The target is a CopC domain-containing protein from Sphingomonas.

Target sequence: MRRLILSSAAAMLIAAPAFAHPDLVSSTPAADATVAPTNRVEITFSDKLTAQSVGATLEMVDMPGMRMAAPMKMKAATSVSTDGMTLIATTSKPLPKGTYKLTYHVASADTHGVDGDLAFTVQ

Starting minibinder: EIVIITFRAEDGIPDDIDDPILDRKKDDLLDAAQLSAGDDADKVVFTLKIERTKKGTTYELAPEPPPNQ

Folding the sequences together gives this model.
Amino acid sequence: MRRLILSSAAAMLIAAPAFAHPDLVSSTPAADATVAPTNRVEITFSDKLTAQSVGATLEMVDMPGMRMAAPMKMKAATSVSTDGMTLIATTSKPLPKGTYKLTYHVASADTHGVDGDLAFTVQ
Amino acid sequence: EIVIITFRAEDGIPDDIDDPILDRKKDDLLDAAQLSAGDDADKVVFTLKIERTKKGTTYELAPEPPPNQ
């Protein structure tokens, strides 16, 4: 006579809090891309952002044919997309030809912040 | 040699500077200054520093800090 022992391990999936810091998924301009003049930089992350905890600094770090001794900070308005996944930096007019670095700080609801940068060229 | 030029973003870069690279890049540099100033282009004064050394010429464009009271 066989015995069937059914062990119902109710696996409670205790989701350990993943360290769900937002990772960069994509950007426009893409990292190290050369693009036509634009007034908008978008970075899409792997997690929802907290709009109160995002910031970005846009700098022109070089100008073709002109050696810059220091980066030049541009005023850029920062916001988060309606789905919460994209940091948007917008300037009042298209960026002139140059090499740019966007330095950002973003955070998700778990209060961990992530710093990063994105470089691109306007031609 | 160090040359220091001040200008308001609204007024543009003076055209009496003897620097051929600046002459070619003046419009782009002014656009950058105006983007740096944003809505304050009529208020913000910029300093353009041109430094000529044995290693070459460098350019630095920065807004002036606010005056002390």

All structures and effects on binding here come from a prediction model's view of the interface, not from measurement.

## Ala37Leu and Leu61Lys

Q: The binder's Ala37, on its helix, hydrogen-bonds through its backbone to target Lys75, and Leu61, on its third strand, rests against target Met72. What do Ala37Leu and Leu61Lys do?

A: The mutant ranks far worse than the start and has no reliable pose. Putting a charge against methionine is a plausible cost, though either mutation could be responsible.

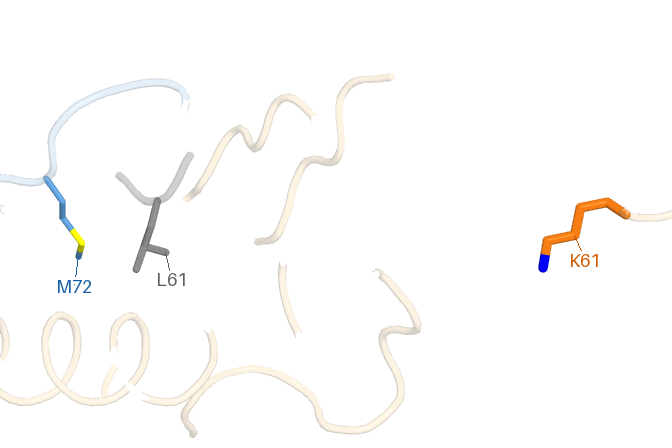
Leu61Lys overlaid on the earlier pose near target Met72, with the old side chain gray, the new one orange and the target blue. The close-ups each come from a single predicted structure, whose polar contacts are dashed; a bond that most other predictions lack is treated as absent in the text.

## Gln34Asp and Gly38Asp

Q: Binder Gln34, on the helix, hydrogen-bonds to target Lys93, while loop residue Gly38 grazes target Lys75. Do Gln34Asp and Gly38Asp help?

A: The ranking is about level, and neither is kept. Each aspartate forms a salt bridge with its lysine, perhaps gaining little because charged groups are already well served by water.

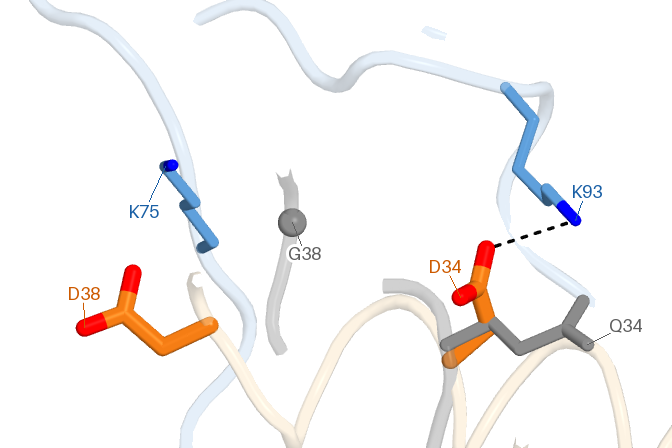
Gln34Asp and Gly38Asp with target Lys75 and Lys93.

## Ala37Leu, Tyr59Asp and Glu60Arg

Q: On the binder's third strand, Tyr59 lies against target Met66 and pairs backbones with target Arg67 and Ala69, while Glu60 touches target Ala70. What if Tyr59Asp and Glu60Arg join Ala37Leu?

A: This mutant is predicted to bind worse, and its placement is uncertain. Aspartate may be a poor substitute for a ring beside methionine.

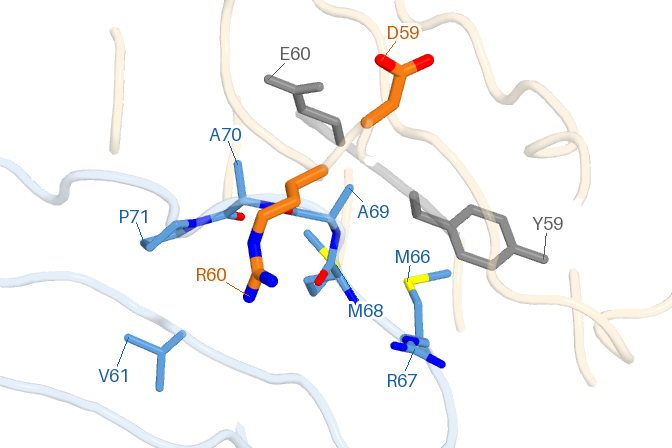
Tyr59Asp and Glu60Arg overlaid on the earlier pose, near target Met66, Arg67 and Ala70.

## Asp28Ser, Ala33Asp and Tyr59Phe

Q: In the binder's helix, Asp28 meets target Met63 and Pro96, and Ala33 brushes target Met72. How do Asp28Ser and Ala33Asp fare with Tyr59Phe?

A: The calculation strongly disfavors them and finds no dependable pose. Phenylalanine preserves the ring, so the new charge near target Met72 is a suspect, though not an isolated one.

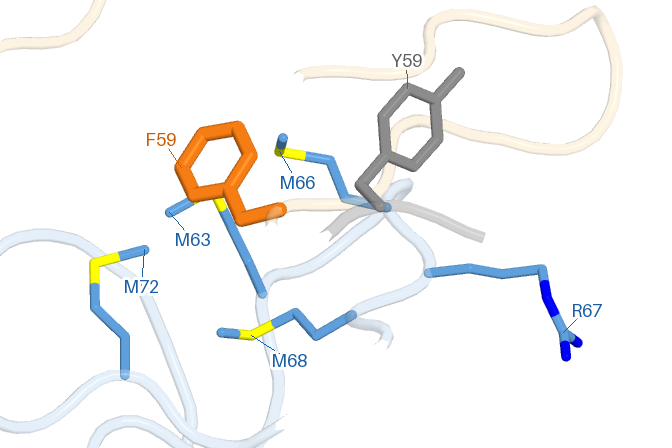
Tyr59Phe with target Met63, Met66, Met68 and Met72.

## Ala32Phe and Tyr59Asn

Q: The binder's helical Ala32 sits against target Met60 and Met72. What happens when Ala32Phe adds a ring there and Tyr59Asn removes the one beside target Met66?

A: The pair underperforms in silico, with no clear docking position. Crowding at position 32 or lost packing at 59 could explain it.

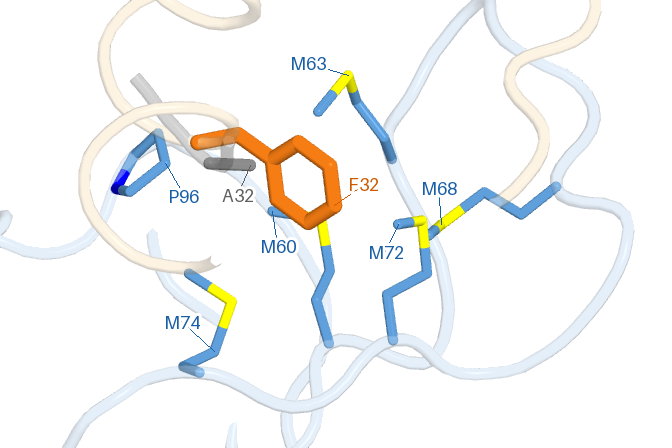
Ala32Phe with target Met60, Met72 and their neighbors.

## Leu29Arg and Leu61Lys

Q: Binder Leu29, on the helix, contacts target Met63 and Met66, much as Leu61 contacts target Met72. What comes of Leu29Arg with Leu61Lys?

A: Predicted binding is far worse, and the binder cannot be placed reliably. These methionines probably prefer oily partners to charged ones.

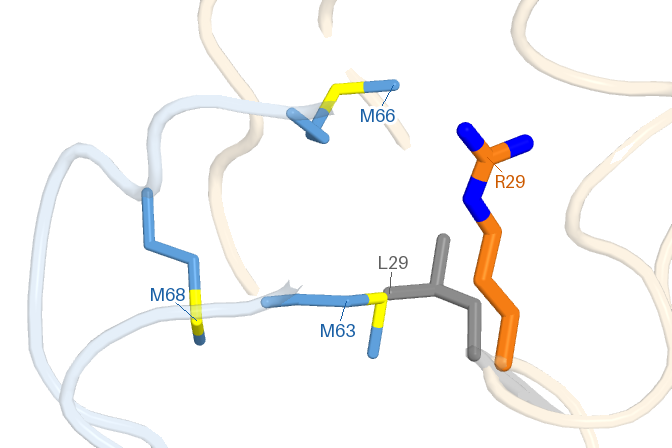
Leu29Arg with target Met63, Met66 and Met68.

## Ile21Glu and Lys25Asn

Q: On the binder's helix, Ile21 touches target Met66, and Lys25 lies along target Gly65 and Met66 while hydrogen-bonding to the backbone of target Pro64. What do Ile21Glu and Lys25Asn change?

A: The mutant ranks about the same, so the start remains the working design. Glu21 only skims the target, and Asn25 keeps the Met66 contact without the hydrogen bond. A new salt bridge from binder Asp28 to target Lys97 may compensate.

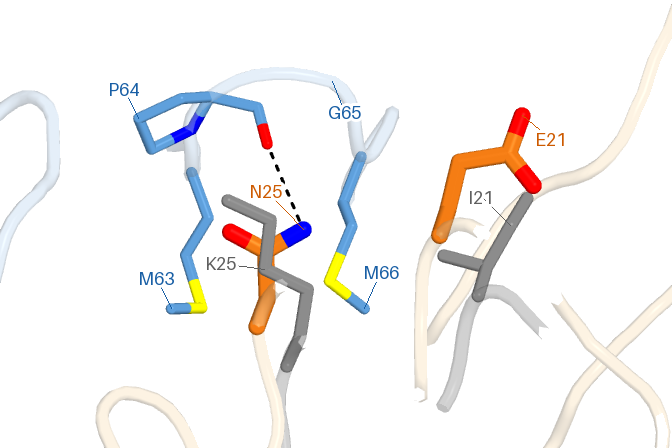
Ile21Glu and Lys25Asn with target Met63 through Met66.

## Ala33Asp, Ala37Asp and Tyr59Phe

Q: Binder Ala33, Ala37 and Tyr59 lie by target Met72, Lys75 and Met66, respectively. How does the combination Ala33Asp, Ala37Asp and Tyr59Phe do?

A: It ranks far worse, without a trustworthy pose. Ala33Asp and Tyr59Phe again appear together, so their effects cannot be separated.

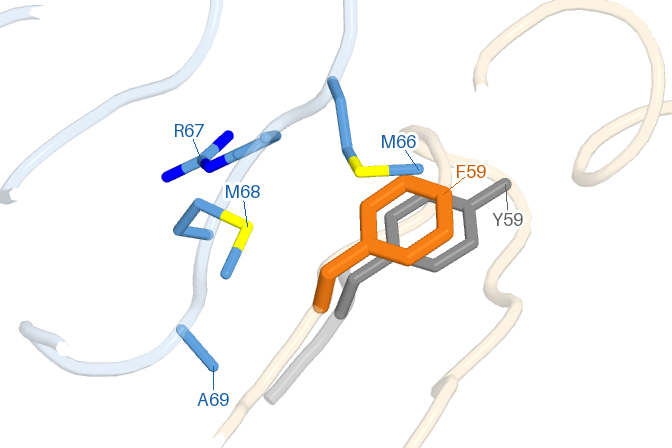
Tyr59Phe overlaid on the earlier pose, near target Met66 through Ala69.

## Glu64Tyr and Pro66Ser

Q: Glu64 and Pro66 sit in the binder's tail loop, with no consistent target contact. Do Glu64Tyr and Pro66Ser matter?

A: The mutant is predicted to bind far better and becomes the working design. Neither new residue makes steady contact, so direct interactions do not explain the gain. Elsewhere, binder Asp31, Ser36 and Leu48 gain packing against target Lys93, Met72 and Met66, respectively, while some helix contacts lapse.

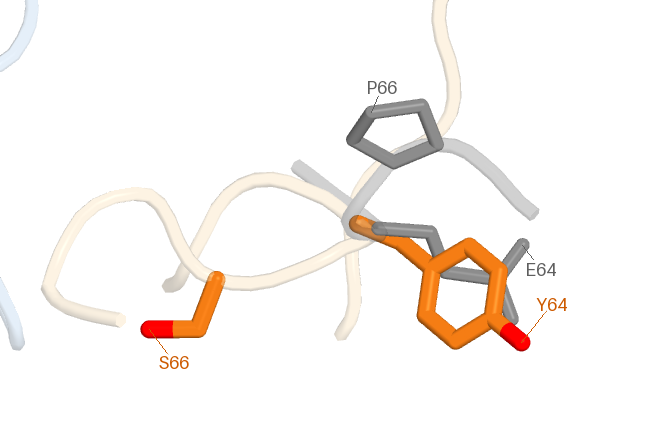
Glu64Tyr and Pro66Ser, with the old binder overlaid on the new pose and no target residue close enough to draw.

## Lys25Asn and Ala62Ser

Q: Binder Lys25 still bonds to target Pro64, and Ala62, on the third strand, grazes target Ala69. What about Lys25Asn with Ala62Ser?

A: The calculation strongly disfavors the pair. Asn25 trades the hydrogen bond for contact with target Met66, which binder Leu48 and Leu61 both leave, and Ser62 has no stable partner. That lost packing may matter, since an earlier mutant tolerates Lys25Asn.

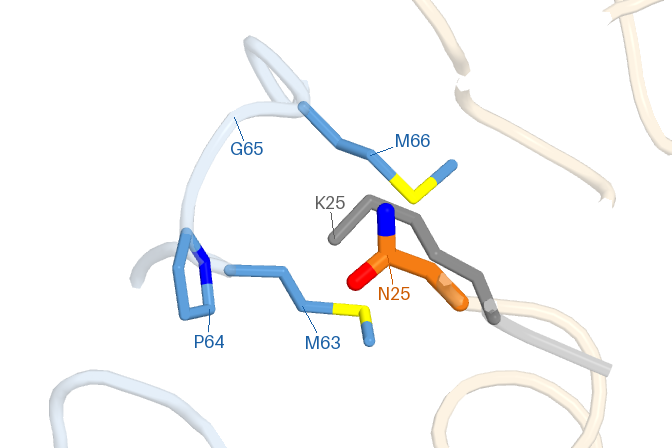
Lys25Asn with target Met63 through Met66.

## Lys25Asn and Gln34Phe

Q: Binder Lys25 and Gln34 hydrogen-bond to target Pro64 and Lys93, respectively. How do Lys25Asn and Gln34Phe fare?

A: They rank worse. Asn25 again settles on target Met66, and Phe34 scarcely reaches Lys93. The ring cannot replace glutamine's hydrogen bond, which may be part of the cost.

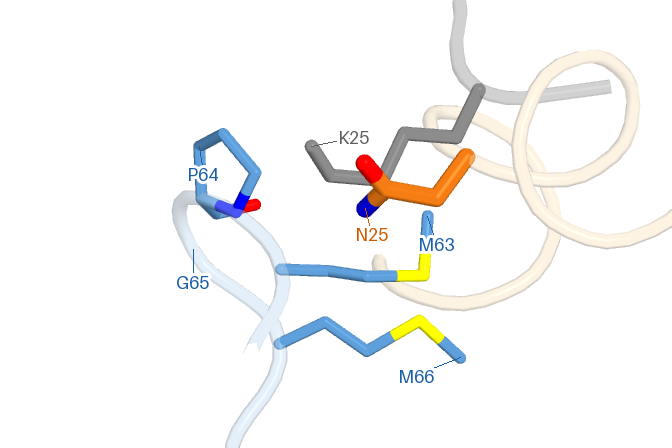
Lys25Asn beside target Pro64, Gly65 and Met66.

## Ile21Val and Pro63Gly

Q: In the working design, neither helical Ile21 nor loop residue Pro63 steadily touches the target. What do Ile21Val and Pro63Gly do?

A: The mutant outperforms the working design in silico and replaces it. The new residues also lack steady contact, but binder Tyr64 now rests on target Ala70 and hydrogen-bonds to the backbones of target Ala69 and Ala70. Glycine's flexibility may let the neighboring tyrosine settle, though Ile21Val could contribute.

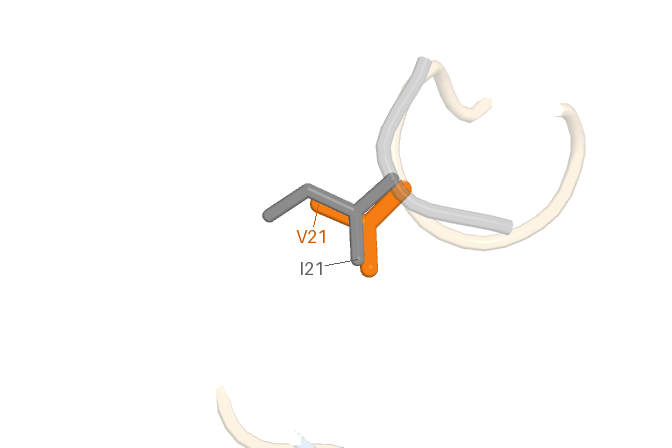
Ile21Val, with no target residue close enough to draw.

## Ala32Val and Leu35Val

Q: Binder Ala32 touches target Met72. A helical turn away, Leu35 nestles among target Met74, Lys93 and Leu95 and pairs backbones with target Lys75. What follows from Ala32Val and Leu35Val?

A: Predicted binding is far worse, and no reliable pose emerges. Valine suits helices poorly, and it may be too bulky at 32 or too short at 35.

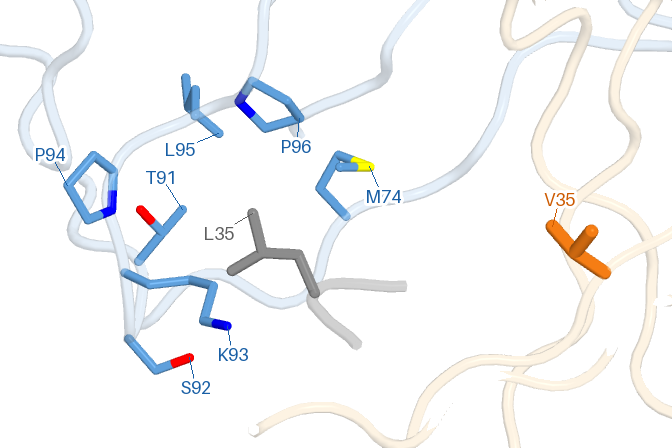
Leu35Val overlaid on the earlier pose, near target Met74, Lys93 and Leu95.

## Asp23Ser, Glu60Arg and Ala62Ser

Q: The binder's helical Asp23 has no regular target partner, Glu60 now leans on target Arg67, and Ala62 brushes target Ala69. How do Asp23Ser, Glu60Arg and Ala62Ser do?

A: The calculation favors them, and all are carried forward. The contacts do not say why: Ser23 stays unengaged, Ser62 only skims Ala69, and Arg60 brings a like charge close to Arg67. Glu60Arg and Ala62Ser also each appear in a disfavored mutant, so neither is clearly helpful alone.

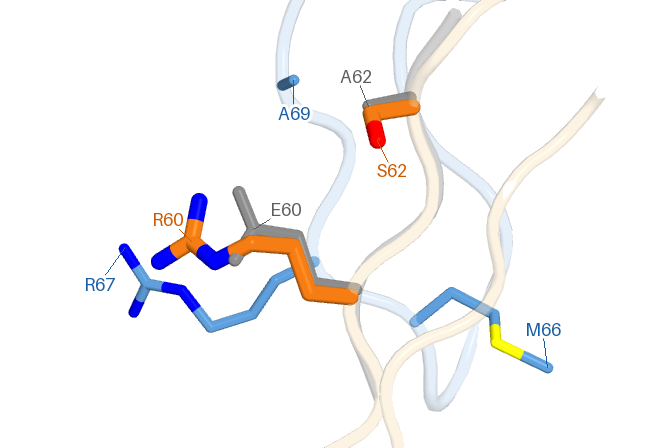
Glu60Arg and Ala62Ser with target Met66, Arg67 and Ala69.

## Tyr64Leu and Pro65His

Q: Besides making its hydrogen bonds, binder Tyr64 covers target Ala70, Pro71 and Met72, while its neighbor Pro65 shares a backbone hydrogen bond with target Lys73. What do Tyr64Leu and Pro65His do?

A: The mutant ranks far worse. Neither new residue holds on to the target, and binder Pro67 leaves target Glu59. The tail seems to lose its anchor, plausibly because leucine lacks tyrosine's ring and hydroxyl.

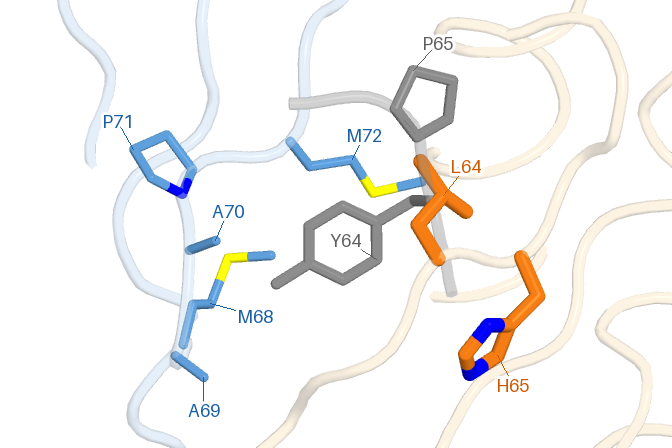
Tyr64Leu and Pro65His with target Met68 through Met72.

## Tyr59Ser, Ser62Ala and Asn68Gly

Q: Binder Tyr59 engages target Met66 and Arg67, Ser62 grazes target Ala69, and the tail's Asn68 has no lasting contact. What about Tyr59Ser, Ser62Ala and Asn68Gly?

A: They underperform by a wide margin in silico. The mutated positions keep their contact patterns, but binder Tyr64 loses its bond to target Ala69 and its packing on target Pro71, and binder Pro65 releases target Lys73. The harm may therefore be indirect, through a loosened tail.

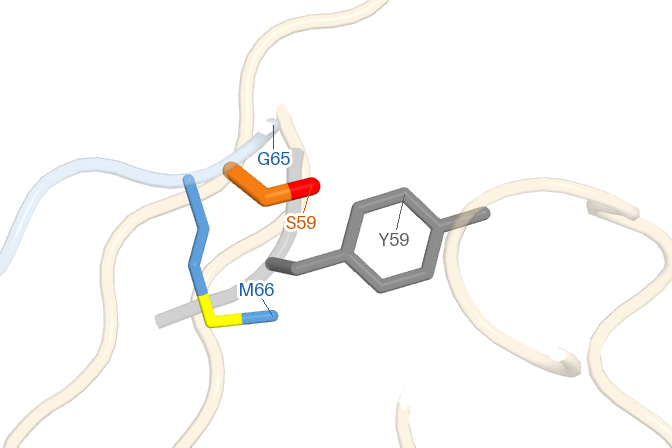
Tyr59Ser with target Gly65 and Met66.

## Asp28Val, Leu35Phe and Tyr64Arg

Q: Binder Asp28 meets target Pro96 and Lys97, Leu35 sits by target Met74 and Leu95, and Tyr64 spans target Ala69 to Met72. How do Asp28Val, Leu35Phe and Tyr64Arg fare?

A: The mutant is predicted to bind far worse, with no convincing pose. Phenylalanine may not fit leucine's niche, and arginine may unsettle the tail, but the effects are entangled.

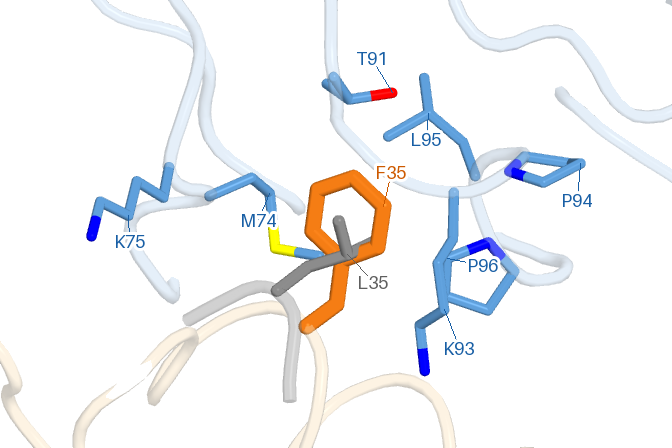
Leu35Phe with target Met74, Lys93, Leu95 and their neighbors.

## Lys25Asn and Leu61Glu

Q: Binder Lys25 contacts target Pro64 and Met66, and Leu61 now pairs backbones with target Arg67 and Ala69. What do Lys25Asn and Leu61Glu do?

A: They are strongly disfavored by the calculation. Asn25 keeps lysine's contacts, but Glu61 disengages, the pose shifts, and binder Tyr64 loses its hydrogen bonds. As in the Leu61Lys mutants, a charge at 61 is the likely problem.

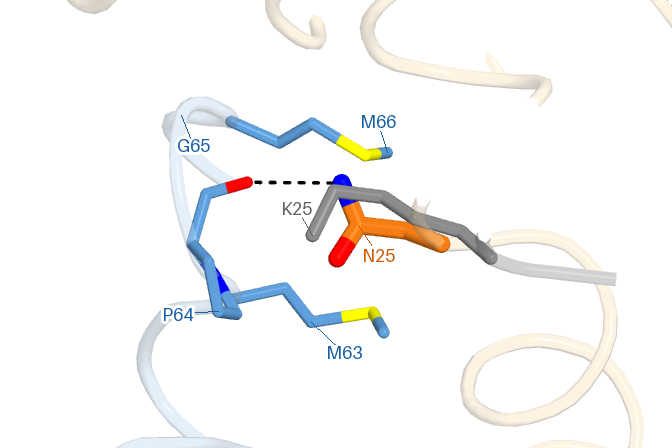
Lys25Asn near target Met63, Pro64, Gly65 and Met66.

## What this target wants

The best design carries Ile21Val, Asp23Ser, Glu60Arg, Ala62Ser, Pro63Gly, Glu64Tyr and Pro66Ser. It ranks far better than the start, and its interface is confidently predicted.

Final sequence: EIVIITFRAEDGIPDDIDDPVLSRKKDDLLDAAQLSAGDDADKVVFTLKIERTKKGTTYRLSGYPSPNQ

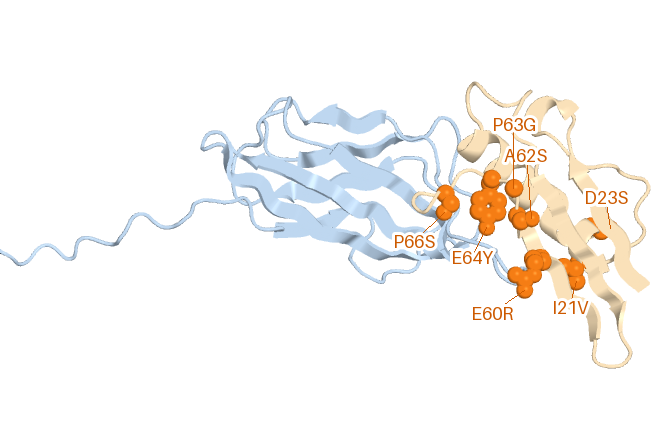
The final complex, with the target pale blue, the binder pale orange and the side chains that differ from the start as orange spheres.

The predictions favor well-fitted nonpolar side chains against this methionine-rich surface. On the binder's helix, that means Leu29 at target Met63, a small Ala32 at target Met72, and Leu35 by target Met74 and Leu95. Polar residues line the edge: binder Asp31 and Gln34 engage target Lys93, and binder Lys25 reaches the backbone of target Pro64.

Along the binder's third strand, the calculations favor keeping aromatic Tyr59 and nonpolar Leu61, both paired with the target's backbone. In its tail, they favor a flexible Gly63 followed by Tyr64, Pro65 and Ser66, which hydrogen-bond to the backbone between target Ala69 and Lys73.

Disfavored mutants put charge at binder positions 29, 33 or 61, resize 32 or 35, or replace the tyrosine at 59 or 64. Extra salt bridges to target Lys75 and Lys93 bring no predicted gain. Because every mutant combines mutations, these preferences are inferences from patterns across the predictions.